# Side-chain swaps in a minibinder against a flavodoxin domain

The target is a flavodoxin domain-containing protein from Propionibacteriaceae.

Target sequence: MPRILIVYSTRAGSTAHVANLLSNQFRTLGHDVGVASASADPAPNGEDLFVVGSGILASHWNKEALDWLREHQRQLAGRVALFNVCLTAQDPARRDEALEFNAEACGIVAPLASQTFAGKFKPEKVGFAQRLLLRAMRQKPQDHIDPAAIVGWARDLADAHL

Starting binder: QRFDPYEYLDLINYLAEIANNPGGEDYEDKLDEALEEIDRAYDKLKENYDPSTEEILEEFKEFRAEFKKMKEEYKEKKKKR

Co-folded model of the target and the binder:
């Protein structure tokens, strides 16, 4: 039975949500899956595949996810797939830009795959006069999380590497 | 340069997350990070000033004021416990 460890870092919850959808699909495929936040400092333990993801802020992965990759890069070598979750990815014309946000992580490990997924934009309780900013930017609360894309990627990773 | 809202959406989303979940572990660190990122966004908008972004610049100043207030209120609550 292949063993998978999913490690994620999330600021607004979308990356955790994507990690859970990936985990559910791998379990449906019959795999043994661990899921942990990078902040919990999970230890690699001979897993057949690592899936490591981060939210994006100012074009960068979260520091705790990058530090986790650096700390464990020898144990991850040849068995890691990377993803980010960001709002840039909701626009198909910006997919290459969103993929480039993985560049620093790709420099730490040589990943089997590199992916980006759209997140959920939920500014509904920003209890300031900031709703005017959102209207001026023509941005509304919206959920572009795409479960079919996430489930499909989990299947593709399993088919190719497990 | 024209204003690109995609450069700021993840930040605005994070600010909302912090405001919706006051307290807890790392809250003060999150407020410190948020204030730093608000200042960077403000400086970037000011360097590329365009009249269409004037309201956006003012909103980031309000974000900073609100997050400073949240930090001071949290410090006061910690002292009382």
């Amino acid at each position: 039975m292949p063993r998978i460890l999913i490690v994620y870092s999330t600021r607004a919850g979308s990356t955790a949500h994507v990690a859970n959808l990936l985990s559910n699909q791998f379990r449906t495929l019959g795999h043994d899956v661990g899921v942990a936040s990078a902040s919990a400092d999970p230890a690699p333990n001979g897993e057949d595949l690592f899936v490591v993801g981060s939210g994006i802020l100012a074009s960068h992965w979260n520091k705790e996810a990058l530090d986790w990759l650096r700390e464990h890069q020898r144990q991850l070598a040849g068995r890691v797939a990377l993803f980010n979750v960001c709002l840039t990815a909701q626009d198909p014309a910006r997919r290459d830009e969103a993929l480039e946000f993985n560049a620093e992580a790709c420099g730490i490990v040589a990943p089997l795959a590199s992916q980006t997924f759209a997140g959920k934009f939920k500014p509904e309780k920003v209890g300031f006069a900031q709703r005017l900013l959102l209207r001026a930017m023509r941005q509304k609360p919206q959920d572009h999380i795409d479960p079919a894309a996430i489930v499909g990627w989990a299947r593709d990773l399993a088919d190719a590497h497990l | 340069q024209r204003f690109d809202p995609y450069e700021y959406l993840d930040l605005i989303n994070y600010l909302a997350e912090i405001a919706n979940n006051p307290g807890g572990e790392d809250y003060e660190d999150k407020l410190d990070e948020a204030l730093e990122e608000i200042d960077r966004a403000y400086d970037k908008l000011k360097e590329n000033y365009d009249p269409s972004t004037e309201e956006i610049l003012e909103e980031f100043k309000e974000f900073r004021a609100e997050f400073k207030k949240m930090k001071e209120e949290y410090k006061e609550k910690k002292k009382k416990r």

All structures and binding effects here come from computation, not from experiment.

## R2T

Q: The binder's Arg2 sits in the opening loop and has no lasting contact with the target. What does threonine do there?

A: Predicted binding is essentially unchanged. Thr2 also stays clear of the target, which probably explains why. The starting design remains the running best.

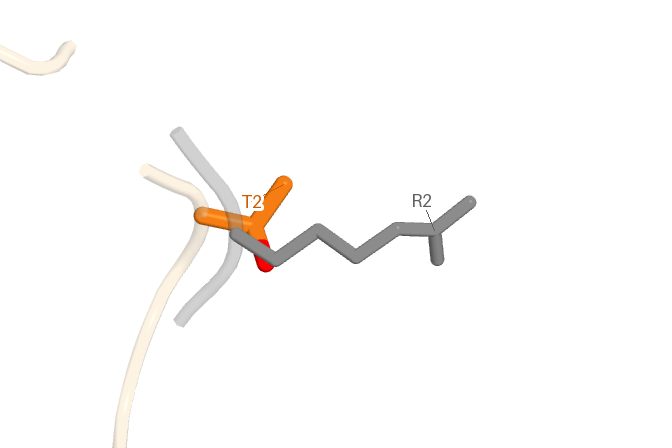
R2T, with no target residue near enough to draw; in the close-ups, old side chains are gray, new ones orange and target residues blue. The close-ups each come from a single predicted structure, whose polar contacts are dashed; some don't hold up in repeat predictions, and the text doesn't count them.

## A16Q

Q: Ala16, in the binder's first helix, rests against the target's Pro123. How does the longer, polar glutamine fare?

A: This mutant is predicted to bind more weakly and is dropped. Gln16 only grazes the target around Phe121 and Glu124, and the binder moves, losing contacts that include its Ile12 with the target's Phe121. In this setting, the larger side chain may not fit without displacing its neighbors.

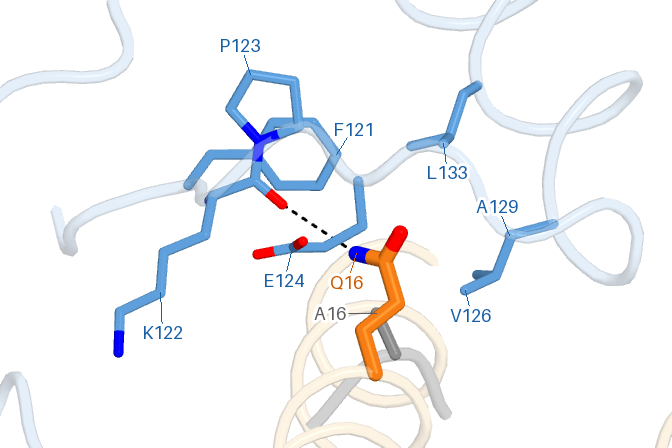
A16Q, with target residues including Phe121, Pro123 and Glu124.

## D4K/Y14Q/N20R

Q: The binder's loop residue Asp4 forms a salt bridge with the target's Arg94. In the first helix, Tyr14 lies against the target's Arg11 and Leu57, and Asn20 meets its Lys125. What happens when all three change?

A: The calculation strongly disfavors the mutant and cannot place it reliably. Two new positive charges near positive target residues could be responsible, as could the loss of the aromatic ring. The swaps cannot be separated, and none is kept.

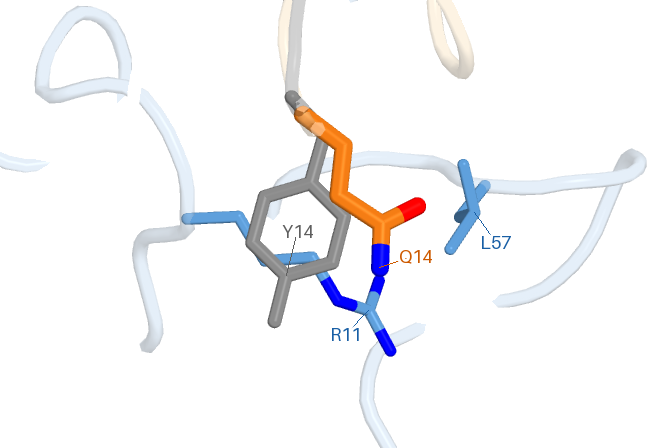
Y14Q laid onto the earlier design's pose, beside the target's Arg11 and Leu57.

## Y6H/L11H/I12V

Q: These swaps all fall in the binder's first helix. Tyr6 touches the target's Leu87, Thr88, Gln90 and Arg94, Leu11 touches its Leu57, and Ile12 touches its Phe121, Leu133 and Met137. What do two histidines and a valine do?

A: Binding is predicted to be much weaker, so the running best stands. No dependable binding mode emerges. Each replacement is smaller or more polar, and together they probably strip away too much hydrophobic contact.

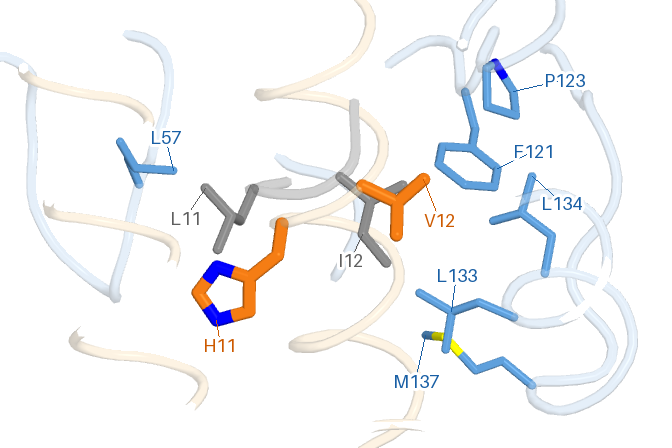
I12V and L11H laid onto the earlier design's pose, with target residues including Leu57, Phe121, Leu133 and Met137.

## E33D

Q: Glu33, in the binder's second helix, makes a salt bridge with the target's Arg11. Does the length of the acid matter?

A: The aspartate mutant is disfavored by the calculation and set aside. The bridge survives, but the binder's Ile12 loses the target's Phe121, and its Glu17 loses the target's Ala12. Reaching the arginine with a shorter side chain may strain the fit elsewhere.

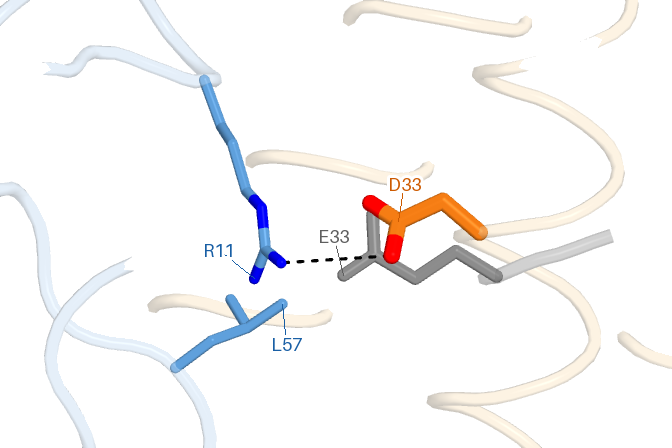
E33D, with the target's Arg11 and Leu57.

## L9I

Q: Leu9, in the binder's first helix, nestles among the target's Leu87, Phe121, Met137 and Gln139. How does its isomer compare?

A: Weaker binding is predicted, and leucine stays. The mutant's position on the target is uncertain, so contacts offer no explanation. Isoleucine branches closer to the backbone, which may suit both the helix and this patch less well.

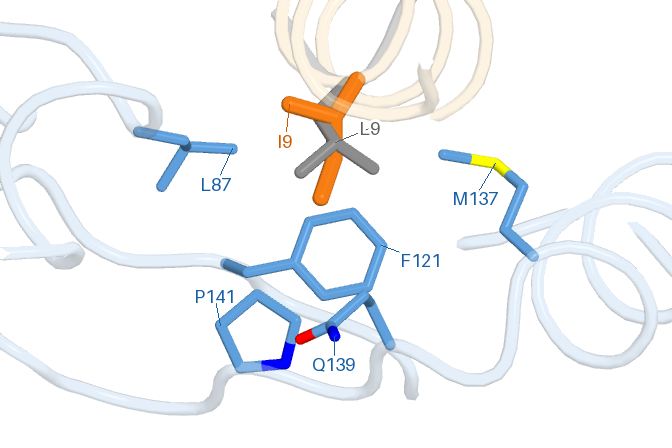
L9I, with target residues including Leu87, Phe121, Met137 and Gln139.

## E17D/A19G/E66L

Q: In the binder's first helix, Glu17 touches the target's Ala12, and Ala19 just brushes its Lys125. Glu66, in the third helix, has no consistent partner. What comes of swapping all three?

A: The mutant is predicted to bind far more weakly and is discarded. It has no trustworthy docked position. Aspartate and glycine are both poor helix formers, so a loosened first helix is plausible, though no single swap can be blamed.

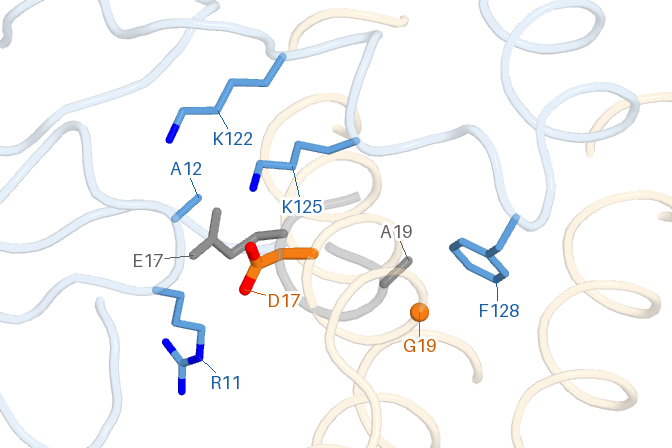
E17D and A19G, with target residues including Arg11, Ala12 and Lys125.

## D4N/I12M/A16Q

Q: The binder's Asp4 pairs with the target's Arg94, Ile12 lies against its Phe121, Leu133 and Met137, and Ala16 meets its Pro123. What do a neutral amide, a methionine and a glutamine do together?

A: The calculation favors this mutant, which becomes the running best. The binder settles into a different position. Asn4 hydrogen bonds to the target's Thr88 and still touches Arg94, which now also hydrogen bonds to the backbone of the binder's Phe3. Met12 reaches the target's Ala129, Gln130 and Leu133, while Gln16 rests on its Pro123.

A16Q alone was disfavored, so the gain presumably depends on one or both of the other swaps. Flexible methionine may help accommodate the glutamine.

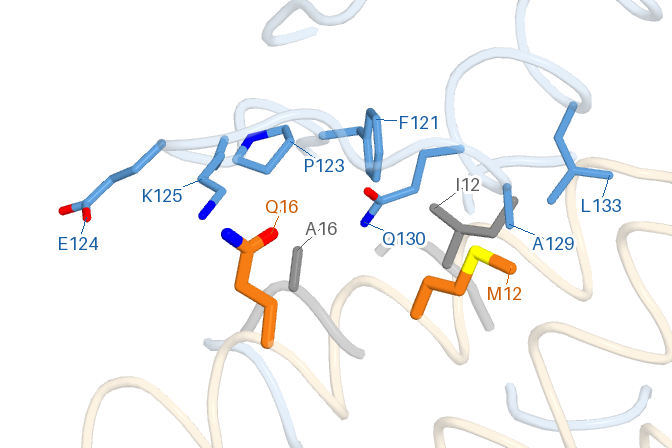
I12M and A16Q, with target residues including Pro123, Ala129, Gln130 and Leu133.

## K30N

Q: Lys30, in the binder's second helix, makes no persistent contact with the target. What does asparagine do there?

A: Tighter binding is predicted, and K30N joins the running best. Asn30 has no target partner either, and the binder's Pro5 and Leu9 lose touch with the target's Leu133 and Gln130, respectively. The contacts do not explain the gain.

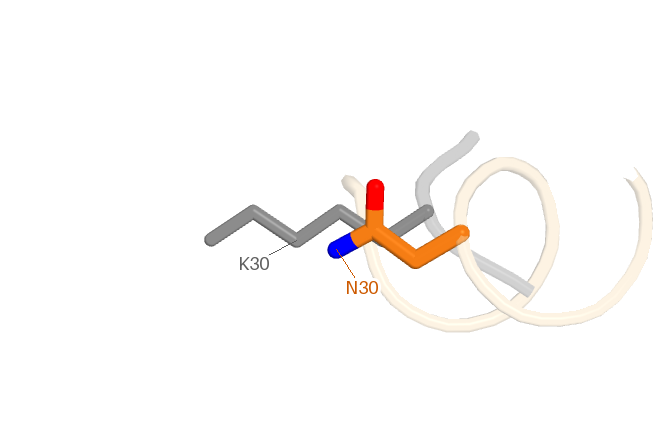
K30N, with no target residue near enough to draw.

## N13V

Q: Asn13, in the binder's first helix, hydrogen bonds to the backbone of the target's Lys120 and touches its Phe121. How does nonpolar valine compare?

A: Predicted binding weakens sharply, so Asn13 stays. Valine still touches the target's Phe121, but its side chain cannot hydrogen bond. The likely cost is a target backbone group left covered and without a partner.

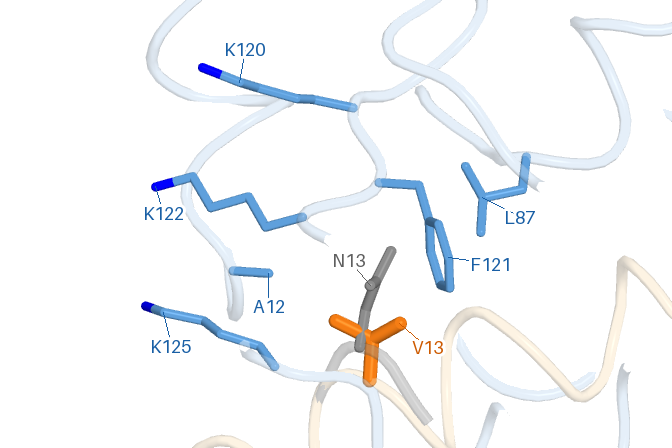
N13V, with target residues including Lys120 and Phe121.

## L11I/N20S/D43N

Q: In the binder's first helix, Leu11 touches the target's Leu57, and Asn20 now hydrogen bonds to its Glu124. Asp43, in the second helix, has no regular partner. How do three conservative swaps fare?

A: They are disfavored as a set, and none is carried forward. Ile11 only skims the target's Leu57 and Ala58, and Ser20 bonds to the backbone of its Val126 instead. The binder shifts, and its Phe3 loses the bond to the target's Arg94. Looser packing at binder position 11 may contribute, but that swap is not tested alone.

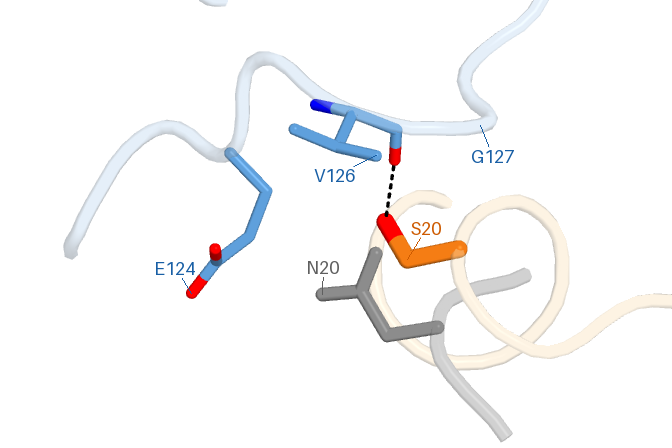
N20S, with the target's Glu124, Val126 and Gly127.

## E17S/E37Y/E59T

Q: Each binder helix gives up a glutamate here. Glu17 now only grazes the target's Arg11, Glu37 lies against its Leu57, and Glu59 brushes its Ala129. What is the effect?

A: This mutant is predicted to bind more tightly and takes over as the running best. Ser17 hydrogen bonds to the backbone of the target's Arg11, Tyr37 covers its Leu57 and Ala58, and Thr59 has no lasting contact. A short hydroxyl suits a nearby backbone, and an aromatic ring suits a nonpolar patch better than an acid does. Either could account for the gain.

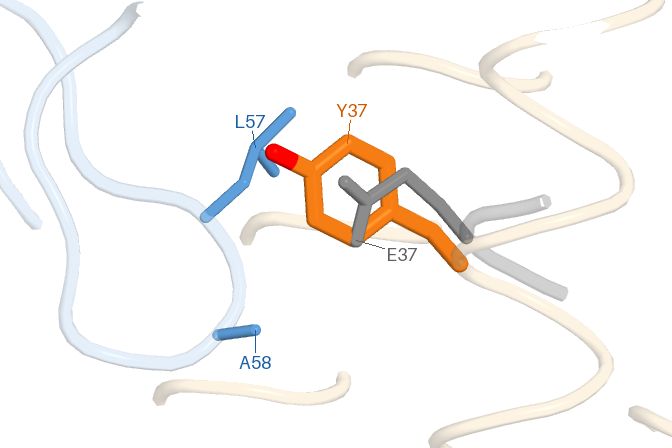
E37Y, with the target's Leu57 and Ala58.

## N20S/K46V/M70L

Q: The binder's Asn20 hydrogen bonds to the target's Glu124, while Lys46 and Met70, in the second and third helices, stay clear of the target. What happens when all three are swapped?

A: The calculation disfavors the mutant, leaving the running best in place. Ser20 keeps the bond to the target's Glu124, and Val46 and Leu70 remain out of contact. The binder's Asn4 loses a hydrogen bond it had been making with the target's Glu97, but the contacts point to no clear cause.

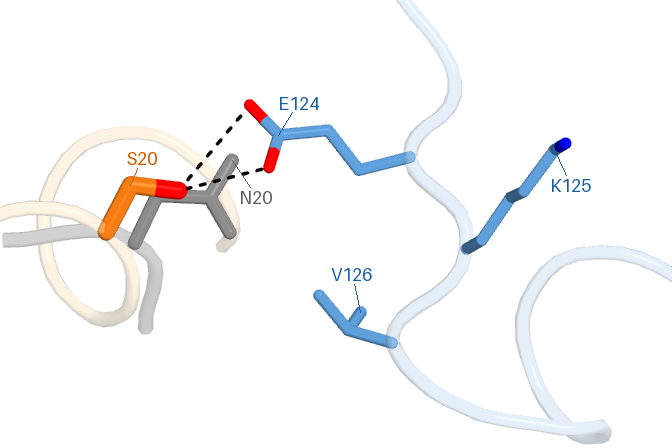
N20S, with the target's Glu124, Lys125 and Val126.

## D10N/Q16E/N20G

Q: In the binder's first helix, Asp10 touches the target's Cys86 and Leu87 and hydrogen bonds to the Leu87 backbone. Gln16 touches the target's Pro123 and bonds to the backbone of its Glu124, and Asn20 bonds to Glu124 too. What do these swaps do?

A: Much weaker binding is predicted, and the mutant is dropped. Its placement is too uncertain to read contacts from. Asparagine could be a poorer partner for the target's backbone, glutamate puts an acid near its Glu124, and glycine has no side chain to bond with. Any of these may matter.

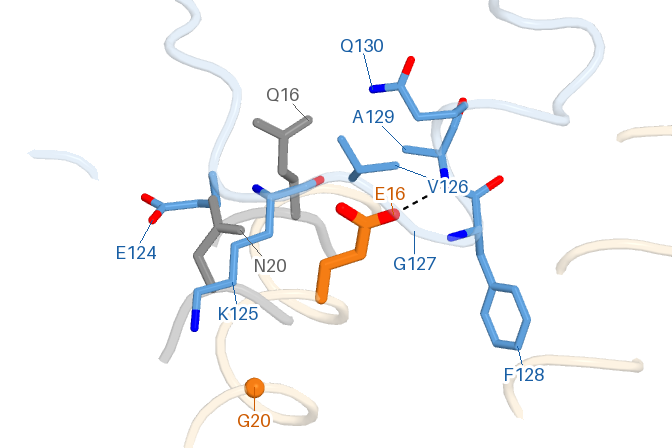
Q16E and N20G, with target residues including Glu124, Lys125 and Val126.

## N4D

Q: The binder's Asn4 hydrogen bonds to the target's Thr88 and Glu97 and touches its Arg94. What does a return to aspartate do?

A: The reversal is strongly disfavored by the calculation, so Asn4 stays. Asp4 regains the salt bridge with the target's Arg94 but sits near its negatively charged Glu97. Asparagine's hydrogen bonds disappear, and the binder's Phe3 and Tyr6 both lose their hold on the target's Arg94. Here a neutral amide seems to serve this mixed-charge site better than an acid.

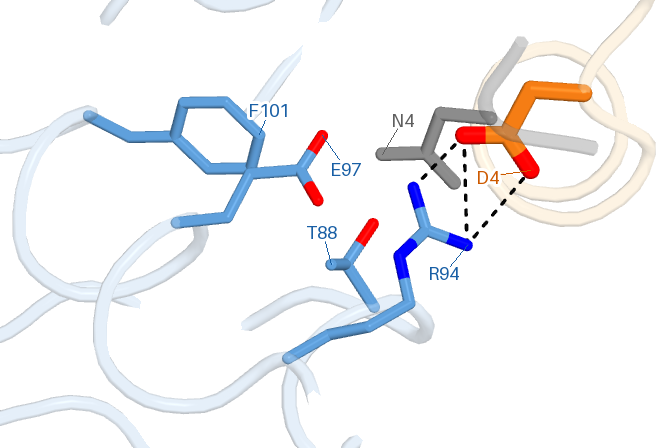
N4D, with the target's Thr88, Arg94, Glu97 and Phe101.

## The overall best

The best design carries D4N/I12M/A16Q/E17S/K30N/E37Y/E59T. It is predicted to bind far more tightly than the starting design, with a confidently modelled interface.

Final binder: QRFNPYEYLDLMNYLQSIANNPGGEDYEDNLDEALEYIDRAYDKLKENYDPSTEEILETFKEFRAEFKKMKEEYKEKKKKR

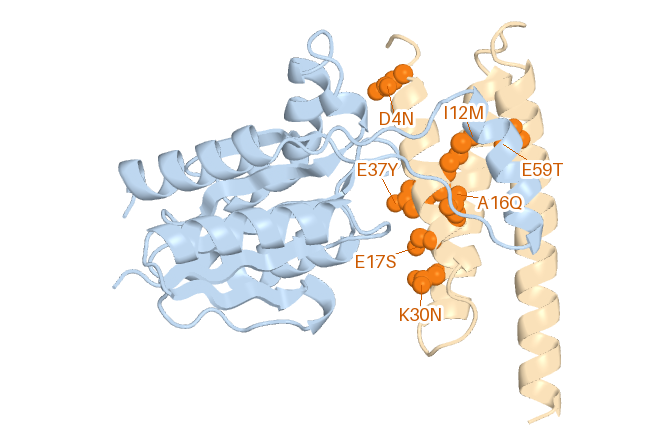
The whole final complex, with the target pale blue, the binder pale orange and side chains that differ from the start as orange spheres.

## What this target wants from a binder

The predictions favor an interface carried by the binder's first helix and the loop before it. Single swaps give the clearest guidance: a neutral amide at binder position 4 beside the target's Thr88, Arg94 and Glu97, leucine at 9 against its Phe121, asparagine at 13 for its Lys120 backbone, and glutamate at 33 for its Arg11.

Grouped swaps give softer evidence. They favor aromatic or hydrophobic side chains at binder positions 6, 11, 14 and 37, covering the target's Leu87 and Leu57. They also favor hydrogen bonding from the binder's Asp10, Gln16, Ser17 and Asn20, mostly to the target's backbone. Gln16 is favored only in designs that also carry Asn4 and Met12. The binder's Glu55 and Glu62 form modelled salt bridges with the target's Arg138 and Arg135, though neither is tested by a swap.

The calculation argues against an acid at binder position 4, a nonpolar residue at 13, isoleucine at 9 and a shorter acid at 33. Mutants that put glycine or histidine in the first helix are also disfavored, though always alongside other swaps.